Interviewer: The target is cyclic pyranopterin monophosphate synthase from Alicyclobacillus acidocaldarius.

Target sequence: MAVAEAHIRMSRATRDAIVHHAVAKGDVMKVAEVAGIMAAKRTSDLIPLCHPVPLHHVSVRIEEHALQAEEAVFRVRAEVRTAHQTGVEMEALTAASVAALTVYDMCKKADRGMTISDVRLVFKDGGASGRYERNEHGGSGSG

Starting minibinder: GVSAAELERLDAAFEVLEAKFRNVYREADEVEDSGDGNDERRREFSERILEIADLLDEAWEALDV

Folding the sequences together gives this model.
């Protein structure tokens, strides 16, 4: 299993349009979640050293992470599971990245200044390098 | 584990659902570009996306684990 995250920062106006379902193309977050799931399946087409891996489950969730007077940040969390012994960290990272890009694509006419950041591995178990777990309380390196 | 036959059925389901997803996305973009969008069309697109998401969840649940 692997878990990855990404952040997308946007204007308050764009955030309000998303949460009030005022974006013309429909439900931004659900569309982006589906896009991320599809991208996990296509990772070997995009990342040259990745080979196709049978995926047992893919989950993509997008939730508000921070809200301020002028800006909002949404956090994408992608979880990928396989019964195969190969690690799936690249599938999780790809899913999170493409979900964030899909939010950008749906809202870009209103907010070209949106920024995708903090694309990162949170957790993995399996594969040759074994277990990894990111320390959220020690994000500055202090532990 | 998951058999080869189950993985083939999942892959086939994904291809169908991916094609449906791309069509919904394209149609929604065309409606926006033509200025024909309204609350009813937004709701219709959202419902079609929710159906695709539900069918994806069902495809995963069909695996024999």
């Amino acid at each position: 299993m692997a878990v990855a995250e990404a952040h997308i920062r946007m204007s308050r106006a764009t955030r309000d349009a998303i949460v009030h379902h005022a974006v013309a193309k429909g439900d931004v977050m659900k569309v982006a979640e589906v896009a991320g799931i599809m991208a996990a399946k296509r990772t070997s087409d995009l990342i040259p050293l990745c080979h196709p891996v049978p995926l047992h489950h893919v989950s993509v969730r997008i939730e508000e992470h921070a809200l301020q007077a002028e800006e909002a940040v949404f956090r994408v969390r992608a979880e990928v599971r396989t019964a195969h012994q190969t690690g799936v960290e690249m599938e999780a990272l790809t899913a999170a990245s493409v979900a964030a890009l899909t939010v950008y694509d749906m809202c870009k006419k209103a907010d070209r200044g949106m920024t995708i950041s903090d694309v990162r591995l949170v957790f993995k178990d399996g594969g040759a390098s074994g277990r990894y777990e990111r320390n959220e309380h020690g994000g500055s390196g202090s532990g | 584990g998951v058999s080869a036959a189950e993985l083939e059925r999942l892959d086939a389901a994904f291809e169908v659902l991916e094609a449906k997803f791309r069509n919904v996305y394209r149609e929604a973009d065309e409606v926006e570009d033509s200025g024909d969008g309204n609350d009813e069309r937004r709701r219709e697109f959202s419902e079609r996306i929710l159906e695709i998401a539900d069918l994806l969840d069902e495809a995963w649940e069909a695996l024999d684990v």

All structures and binding effects here are computed predictions, not measurements.

Is the mutant with Leu10Phe and Ser46Asp a better binder? Binder Leu10 grazes target Leu55, and Ser46 hydrogen-bonds to the backbone of target Asp27.

Designer: Yes, it is predicted to bind better, and becomes the parent sequence. Phe10 rests against target Lys41, while Asp46 keeps the hydrogen bond and nestles against target Gly26 and Asp27. Either closer fit could explain the gain.

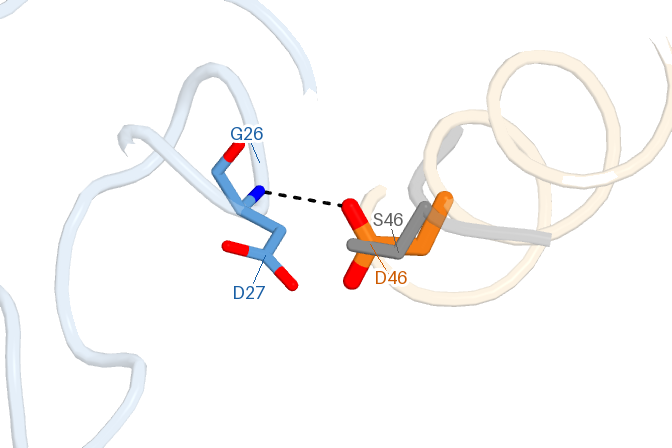
Ser46Asp beside target Gly26 and Asp27, with the old side chain gray, the new one orange and target residues blue. Only one of the repeated predictions is pictured each time, with dashes for its possible hydrogen bonds; the discussion ignores those that don't recur across predictions.

Interviewer: Rate Leu7Glu, Arg42Val and Trp60Phe together as positive, negative or null for affinity. Binder Leu7 touches target Pro54, binder Arg42 meets target His21 and Gly26, and Trp60 covers target Leu55 through Val58.

Designer: Positive, by prediction, so all three carry forward. Glu7 still touches target Pro54, Val42 shifts to target Ala24, giving up a backbone hydrogen bond, and Phe60 trades target His57 for Ile37. The smaller ring may sit better, but no substitution can be credited alone.

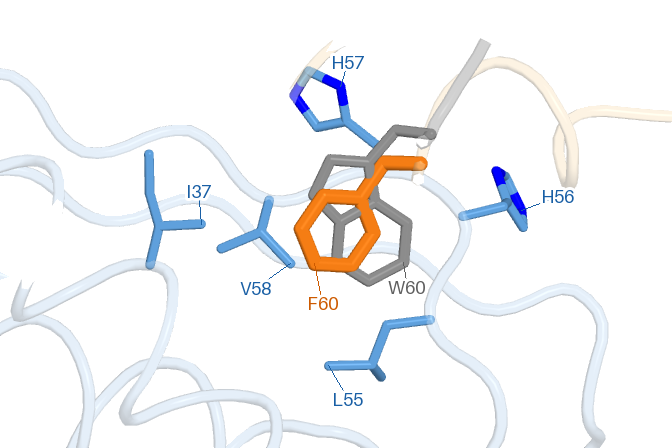
Trp60Phe among target Ile37 and Leu55 through Val58.

Interviewer: Do Phe14Trp and Leu56Phe improve binding? Phe14 lies against target Met38, Lys41 and Arg42, and Leu56 against target Met38.

Designer: No, predicted binding is far worse. Trp14 leaves target Met38 and Arg42 for Ile37, while Phe56 adds target Val34. Two enlarged side chains may crowd this target helix.

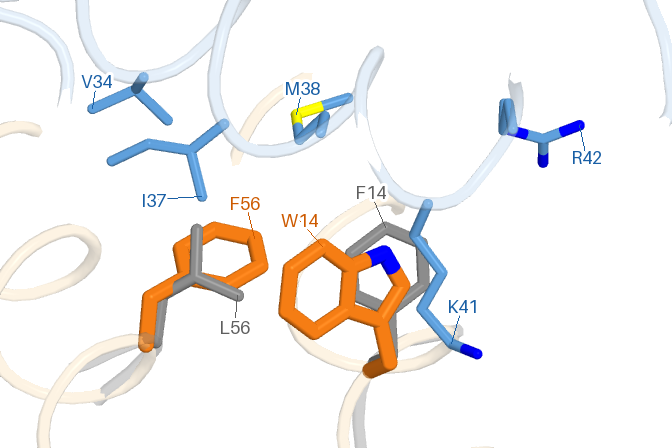
Phe14Trp and Leu56Phe near target Val34, Ile37, Met38, Lys41 and Arg42.

Interviewer: Do Phe14Ala and Glu15Arg strengthen or weaken the complex? They replace that same ring and a glutamate skimming target Arg42.

Designer: They weaken the modelled complex greatly. Ala14 hardly reaches target Met38, and Arg15 finds no lasting partner. Losing the ring probably leaves a gap in the packing.

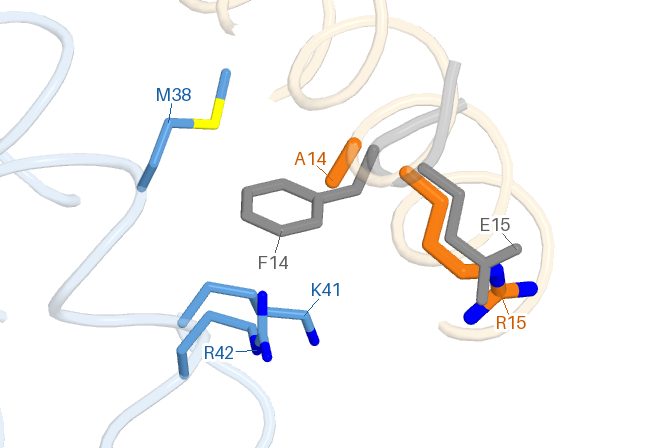
Phe14Ala and Glu15Arg beside target Met38, Lys41 and Arg42.

Interviewer: Would Asp11Ser, Ala28Gln and Leu63Ile make the binder better? Ala28 touches target Lys25, Asp11 grazes target Lys41, and Leu63 brushes target Leu55 and His56.

Designer: Probably not; the prediction is much worse. Gln28 hydrogen-bonds to the backbone of target Lys25 and Ile63 meets target His56, though binder Val42 loses target Ala24. These contacts don't explain such a drop.

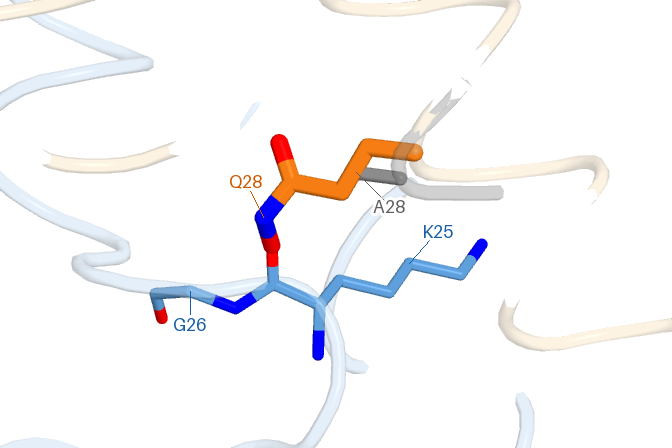
Ala28Gln beside target Lys25 and Gly26.

Interviewer: Do Glu18Tyr and Asp64Thr disrupt association? Glu18 touches target Met38 and forms a salt bridge with target Arg42; Asp64 skims target His56.

Designer: Yes, association is predicted to suffer. Tyr18 touches both of the glutamate's partners but cannot form the salt bridge, a plausible cause. Thr64 has no steady contact.

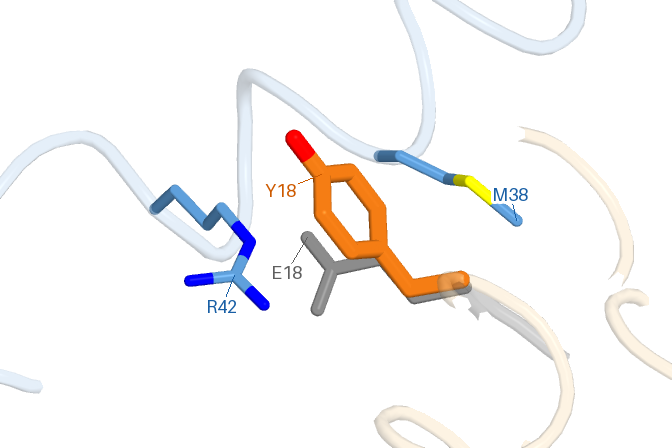
Glu18Tyr beside target Met38 and Arg42.

Interviewer: Does the mutant with Phe21Val and Asp46Asn beat the parent sequence? Phe21 covers target Val31, Val34, Ala35 and Met38; Asp46 holds target Gly26 and Asp27.

Designer: No, it is predicted to be a far poorer binder, with no reliable placement on the target. Valine may be too small for that hydrophobic patch, although Asn46 could contribute.

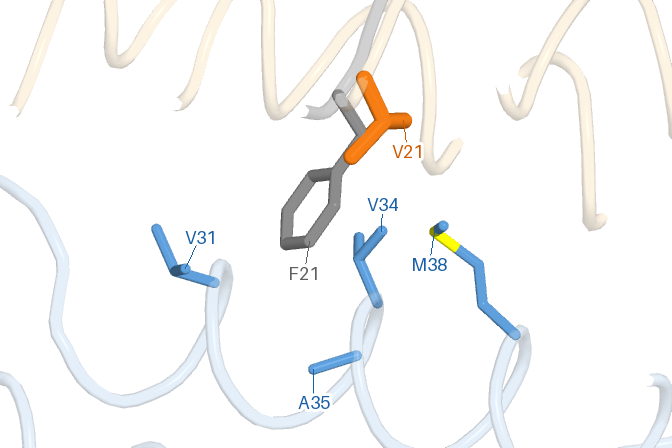
Phe21Val with target Val31, Val34, Ala35 and Met38.

Interviewer: How do Phe10Met and Glu18Leu rate for affinity? Phe10 leans on target Lys41, and Glu18 pairs with target Arg42.

Designer: Strongly negative, in the prediction. Met10 makes no lasting contact, and Leu18 touches target Met38 and Arg42 without pairing charges. Both losses may count.

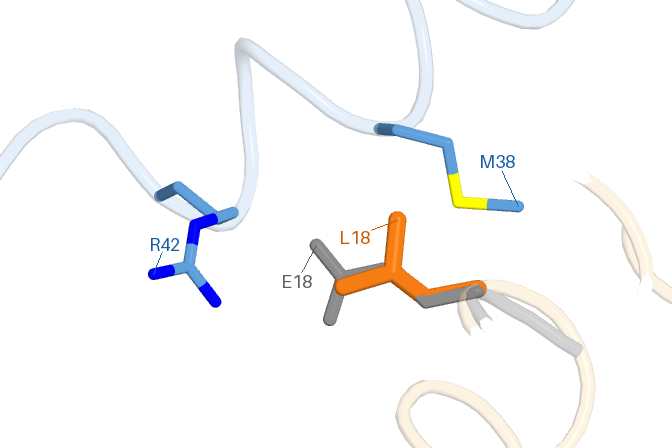
Glu18Leu beside target Met38 and Arg42.

Interviewer: Does binding go up with Lys20Met and Ile49Thr? Lys20 has no regular partner, while Ile49 sits against target Lys30 and Val31.

Designer: No, computed binding falls. Met20 stays unengaged and Thr49 keeps the same neighbours, so the contacts give no clear answer. A smaller, polar side chain may cover target Val31 less well.

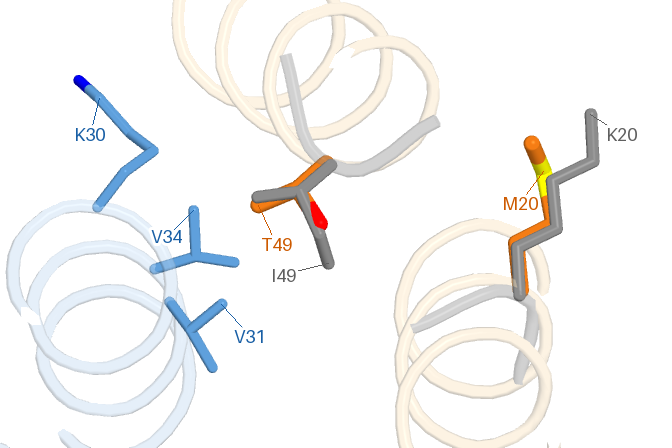
Ile49Thr and Lys20Met with target Lys30, Val31 and Val34.

Interviewer: Is the complex stronger or weaker with Glu32Gln and Leu56Asn? Glu32 touches target Ala24 and forms a salt bridge with target Lys25; Leu56 meets target Met38.

Designer: Far weaker, by prediction, and no dependable binding arrangement emerges. Removing a charge pair while making a hydrophobic contact polar could loosen two separate parts of the interface.

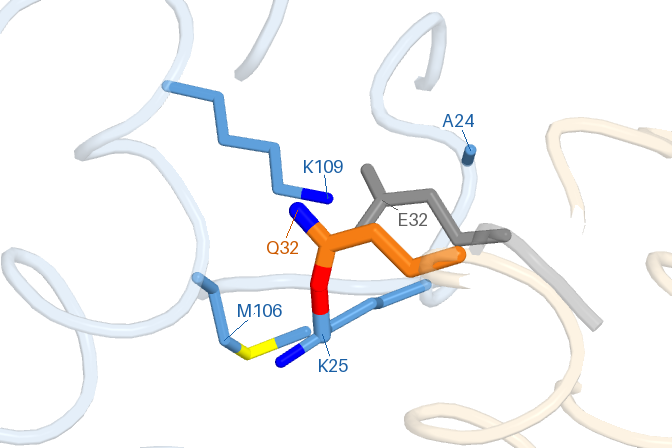
Glu32Gln with target Ala24, Lys25, Met106 and Lys109.

Interviewer: Would Asp33Gln and Leu56Tyr be an improvement? Asp33 forms a salt bridge with target Lys109, and Leu56 again starts on target Met38.

Designer: Probably not; the modelled mutant looks far worse. Gln33 loses the bridge, and Tyr56 moves to target Val34 and Ile37. Every replacement of Leu56 so far accompanies a large drop, suggesting leucine fits well, though none comes alone.

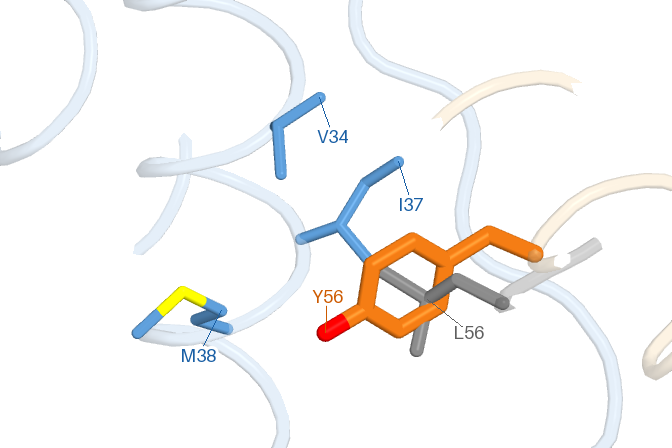
Leu56Tyr beside target Val34, Ile37 and Met38.

Interviewer: Is association disrupted by Glu7Lys, Tyr25Asp and Phe60Val? Glu7 touches target Pro54. Tyr25 contacts target Val31 and Met106 and hydrogen-bonds to target Asp105. Phe60 covers target Ile37, Leu55, His56 and Val58.

Designer: Yes, severely in the prediction, which leaves the binder's position uncertain. Two aromatic contacts are removed, and Asp25 would put a negative charge near target Asp105, probably repelling it.

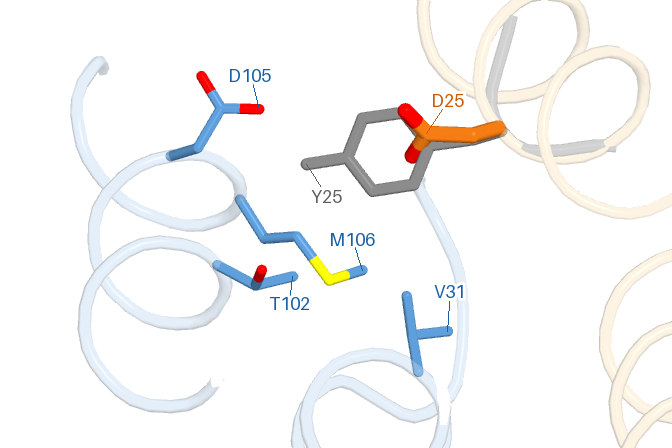
Tyr25Asp, overlaid on the earlier design's pose, with target Val31, Thr102, Asp105 and Met106.

Interviewer: Is the mutant with Ala53Glu and Asp64Phe the better binder? Ala53 only grazes target Lys30 and Val34, as Asp64 does target His56.

Designer: No, it is expected to be poorer. Glu53 forms salt bridges with target Lys30 and Arg61, and Phe64 reaches target Pro54, Leu55, His56 and Ala83. However, Glu53 also approaches target Glu33, and binder Glu7 loses target Pro54. Repulsion, or the cost of burying a charge, may outweigh the added contacts.

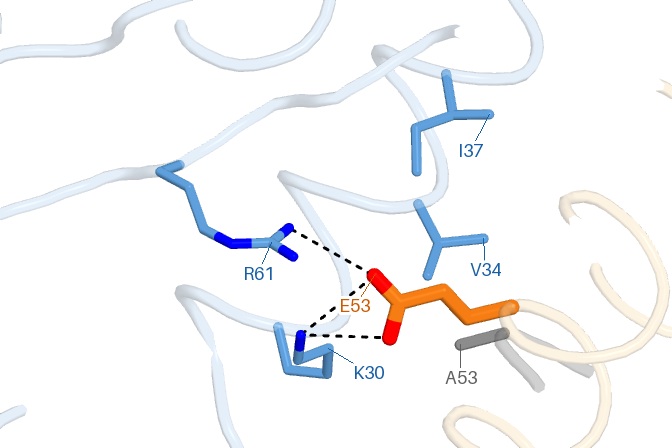
Ala53Glu among target Lys30, Val34, Ile37 and Arg61.

Interviewer: Rate Glu15Gly, Asp46Val and Leu50Lys for affinity. Glu15 skims target Arg42, Asp46 bonds to the backbone of target Asp27, and Leu50 rests on target Lys30.

Designer: Negative, as computed. Val46 touches target Gly26 but loses the hydrogen bond, and neither Gly15 nor Lys50 holds a contact. Lys50 may be repelled by target Lys30, and glycine can destabilize a helix.

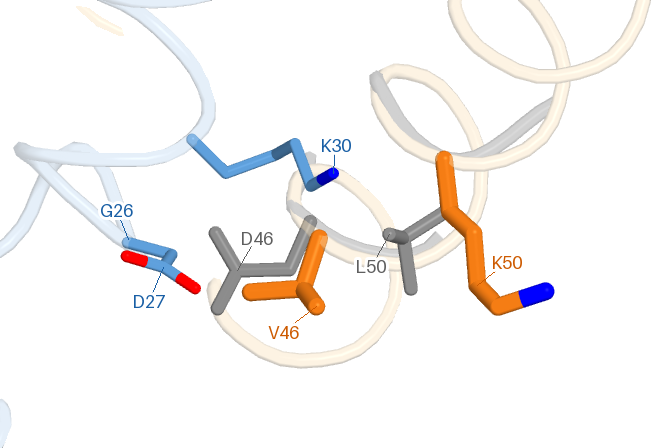
Asp46Val and Leu50Lys beside target Gly26, Asp27 and Lys30.

Interviewer: Do Phe14Met and Glu18Asp help binding? Both original residues touch target Met38 and Arg42, and Phe14 also meets target Lys41.

Designer: No, predicted binding is worse. Met14 retains only target Lys41, and Asp18 keeps its salt bridge, but both lose target Met38, as does binder Phe21. That suggests covering the methionine matters alongside pairing charges.

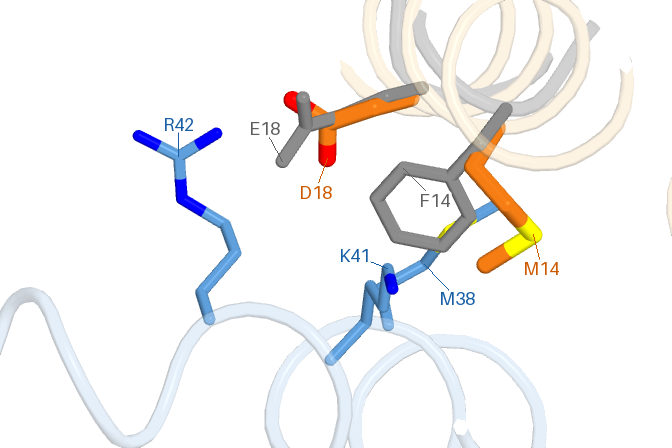
Phe14Met and Glu18Asp beside target Met38, Lys41 and Arg42.

Interviewer: Do Asp46Asn and Ile49Thr strengthen or weaken the complex? Asp46 sits on target Gly26 and Asp27, and Ile49 on target Lys30 and Val31.

Designer: They weaken it in the prediction, although those contacts all persist. Thr49 is a suspect, since it also appears in an earlier decline. Asn46 allows a defined pose here, which points to Phe21Val for the earlier loss of placement.

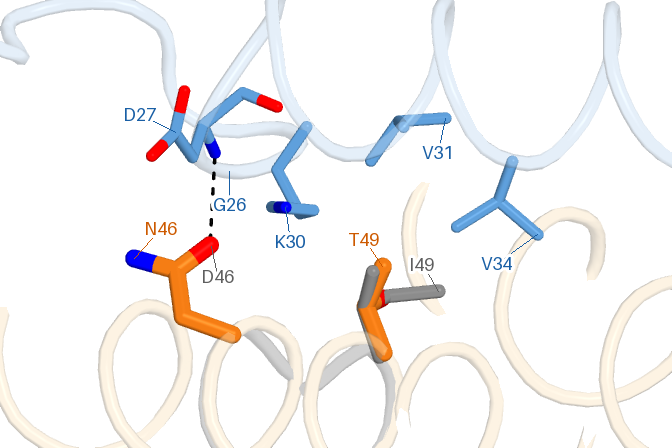
Ile49Thr and Asp46Asn near target Gly26, Asp27, Lys30 and Val31.

Interviewer: Would Glu7Lys and Asp46Leu make a better binder? Glu7 touches target Pro54, and Asp46 has its hydrogen bond to target Asp27.

Designer: Probably not; predicted binding is far worse. Lys7 loses its contact, and Leu46 only brushes target Asp27 and Lys30. Leucine's side chain cannot hydrogen-bond, and both substitutions make the binder less negative against a lysine-rich surface, which may hurt.

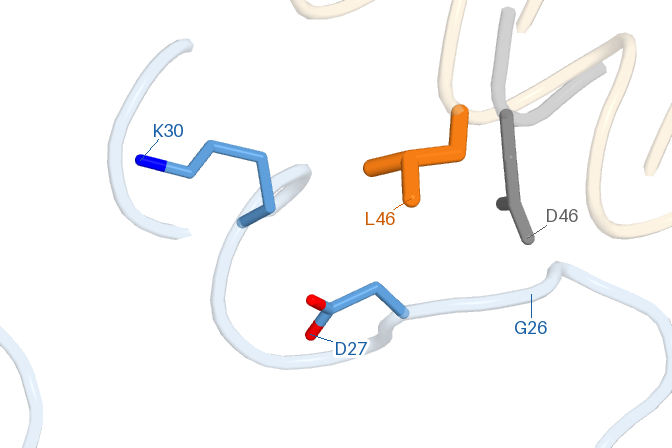
Asp46Leu beside target Gly26, Asp27 and Lys30.

Interviewer: Do Val2Pro and Glu44Asp disrupt association? Val2, in the binder's opening loop, touches target Pro54; Glu44, in its second helix, has no steady target partner.

Designer: No, predicted association improves, making this the parent sequence. Pro2 keeps target Pro54, Asp44 stays unengaged, and binder Tyr25 gains target Thr102. Proline may stiffen the loop, but the contacts don't establish a cause.

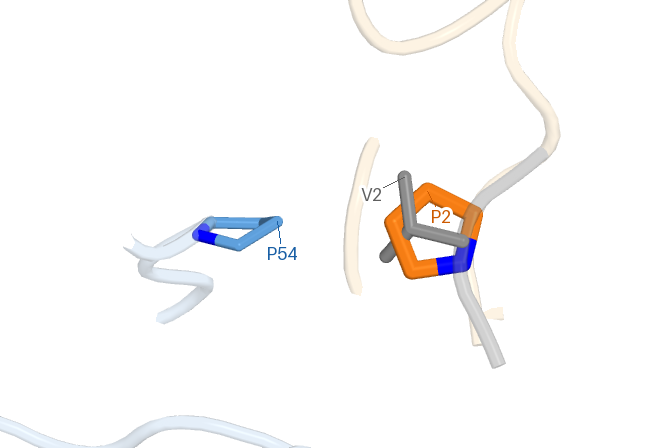
Val2Pro beside target Pro54.

Interviewer: Is the mutant with Glu32Asp and Ile49Thr better than this parent sequence? Glu32 pairs with target Lys25, and Ile49 touches target Lys30 and Val31.

Designer: No, it is predicted to bind less well. Asp32 switches its salt bridge to target Lys109, and binder Asp29 loses packing against target Lys25. Thr49 keeps its neighbours, but every mutant carrying it declines, so the shorter acid may not be responsible.

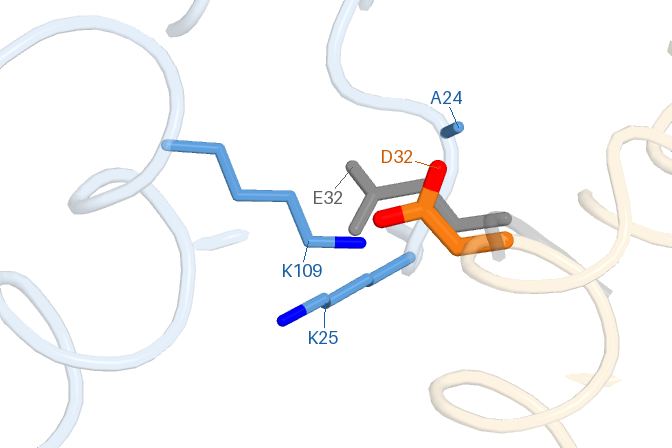
Glu32Asp beside target Ala24, Lys25 and Lys109.

Interviewer: Which design is best overall?

Designer: The one carrying Val2Pro, Leu7Glu, Leu10Phe, Arg42Val, Glu44Asp, Ser46Asp and Trp60Phe. It is predicted to bind far better than the start, with a confidently modelled interface.

Final sequence: GPSAAEEERFDAAFEVLEAKFRNVYREADEVEDSGDGNDERVRDFDERILEIADLLDEAFEALDV

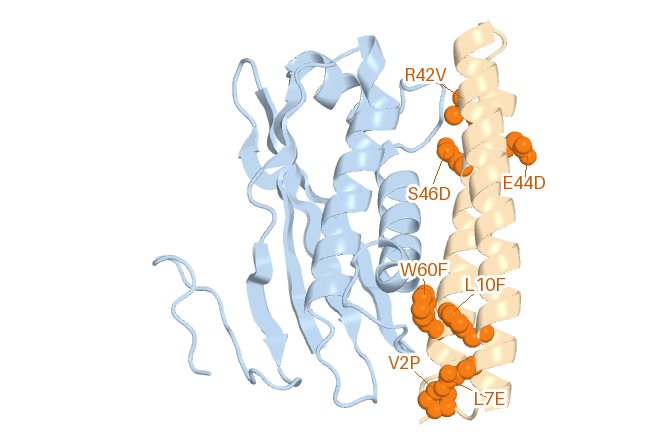
The final complex, with the target pale blue, the binder pale orange and side chains differing from the start as orange spheres.

Interviewer: What does this target want from a binder?

Designer: The predictions favor a hydrophobic centre over target Val31, Val34, Ile37 and Met38, extending to target Lys41. The binder's first helix supplies aromatic Phe10, Phe14, Phe21 and Tyr25, and its second adds Ile49, Leu50, Leu56 and Phe60.

Around that centre, they favor acids facing positive charges: Glu18 for target Arg42, Asp29 and Glu32 for target Lys25, and Asp33 for target Lys109. Binder position 46 suits a small polar side chain that hydrogen-bonds to the backbone of target Asp27.

Because the substitutions come in groups, each preference is an inference. Still, the predictions argue against resizing Phe14 or Leu56, shrinking Phe21 or Tyr25, making position 49 polar or position 46 hydrophobic, and neutralizing the paired acids. Extra contacts alone are a poor guide: a salt bridge from binder Asp11 to target Lys41 appears in many poorer mutants and is absent from the best design.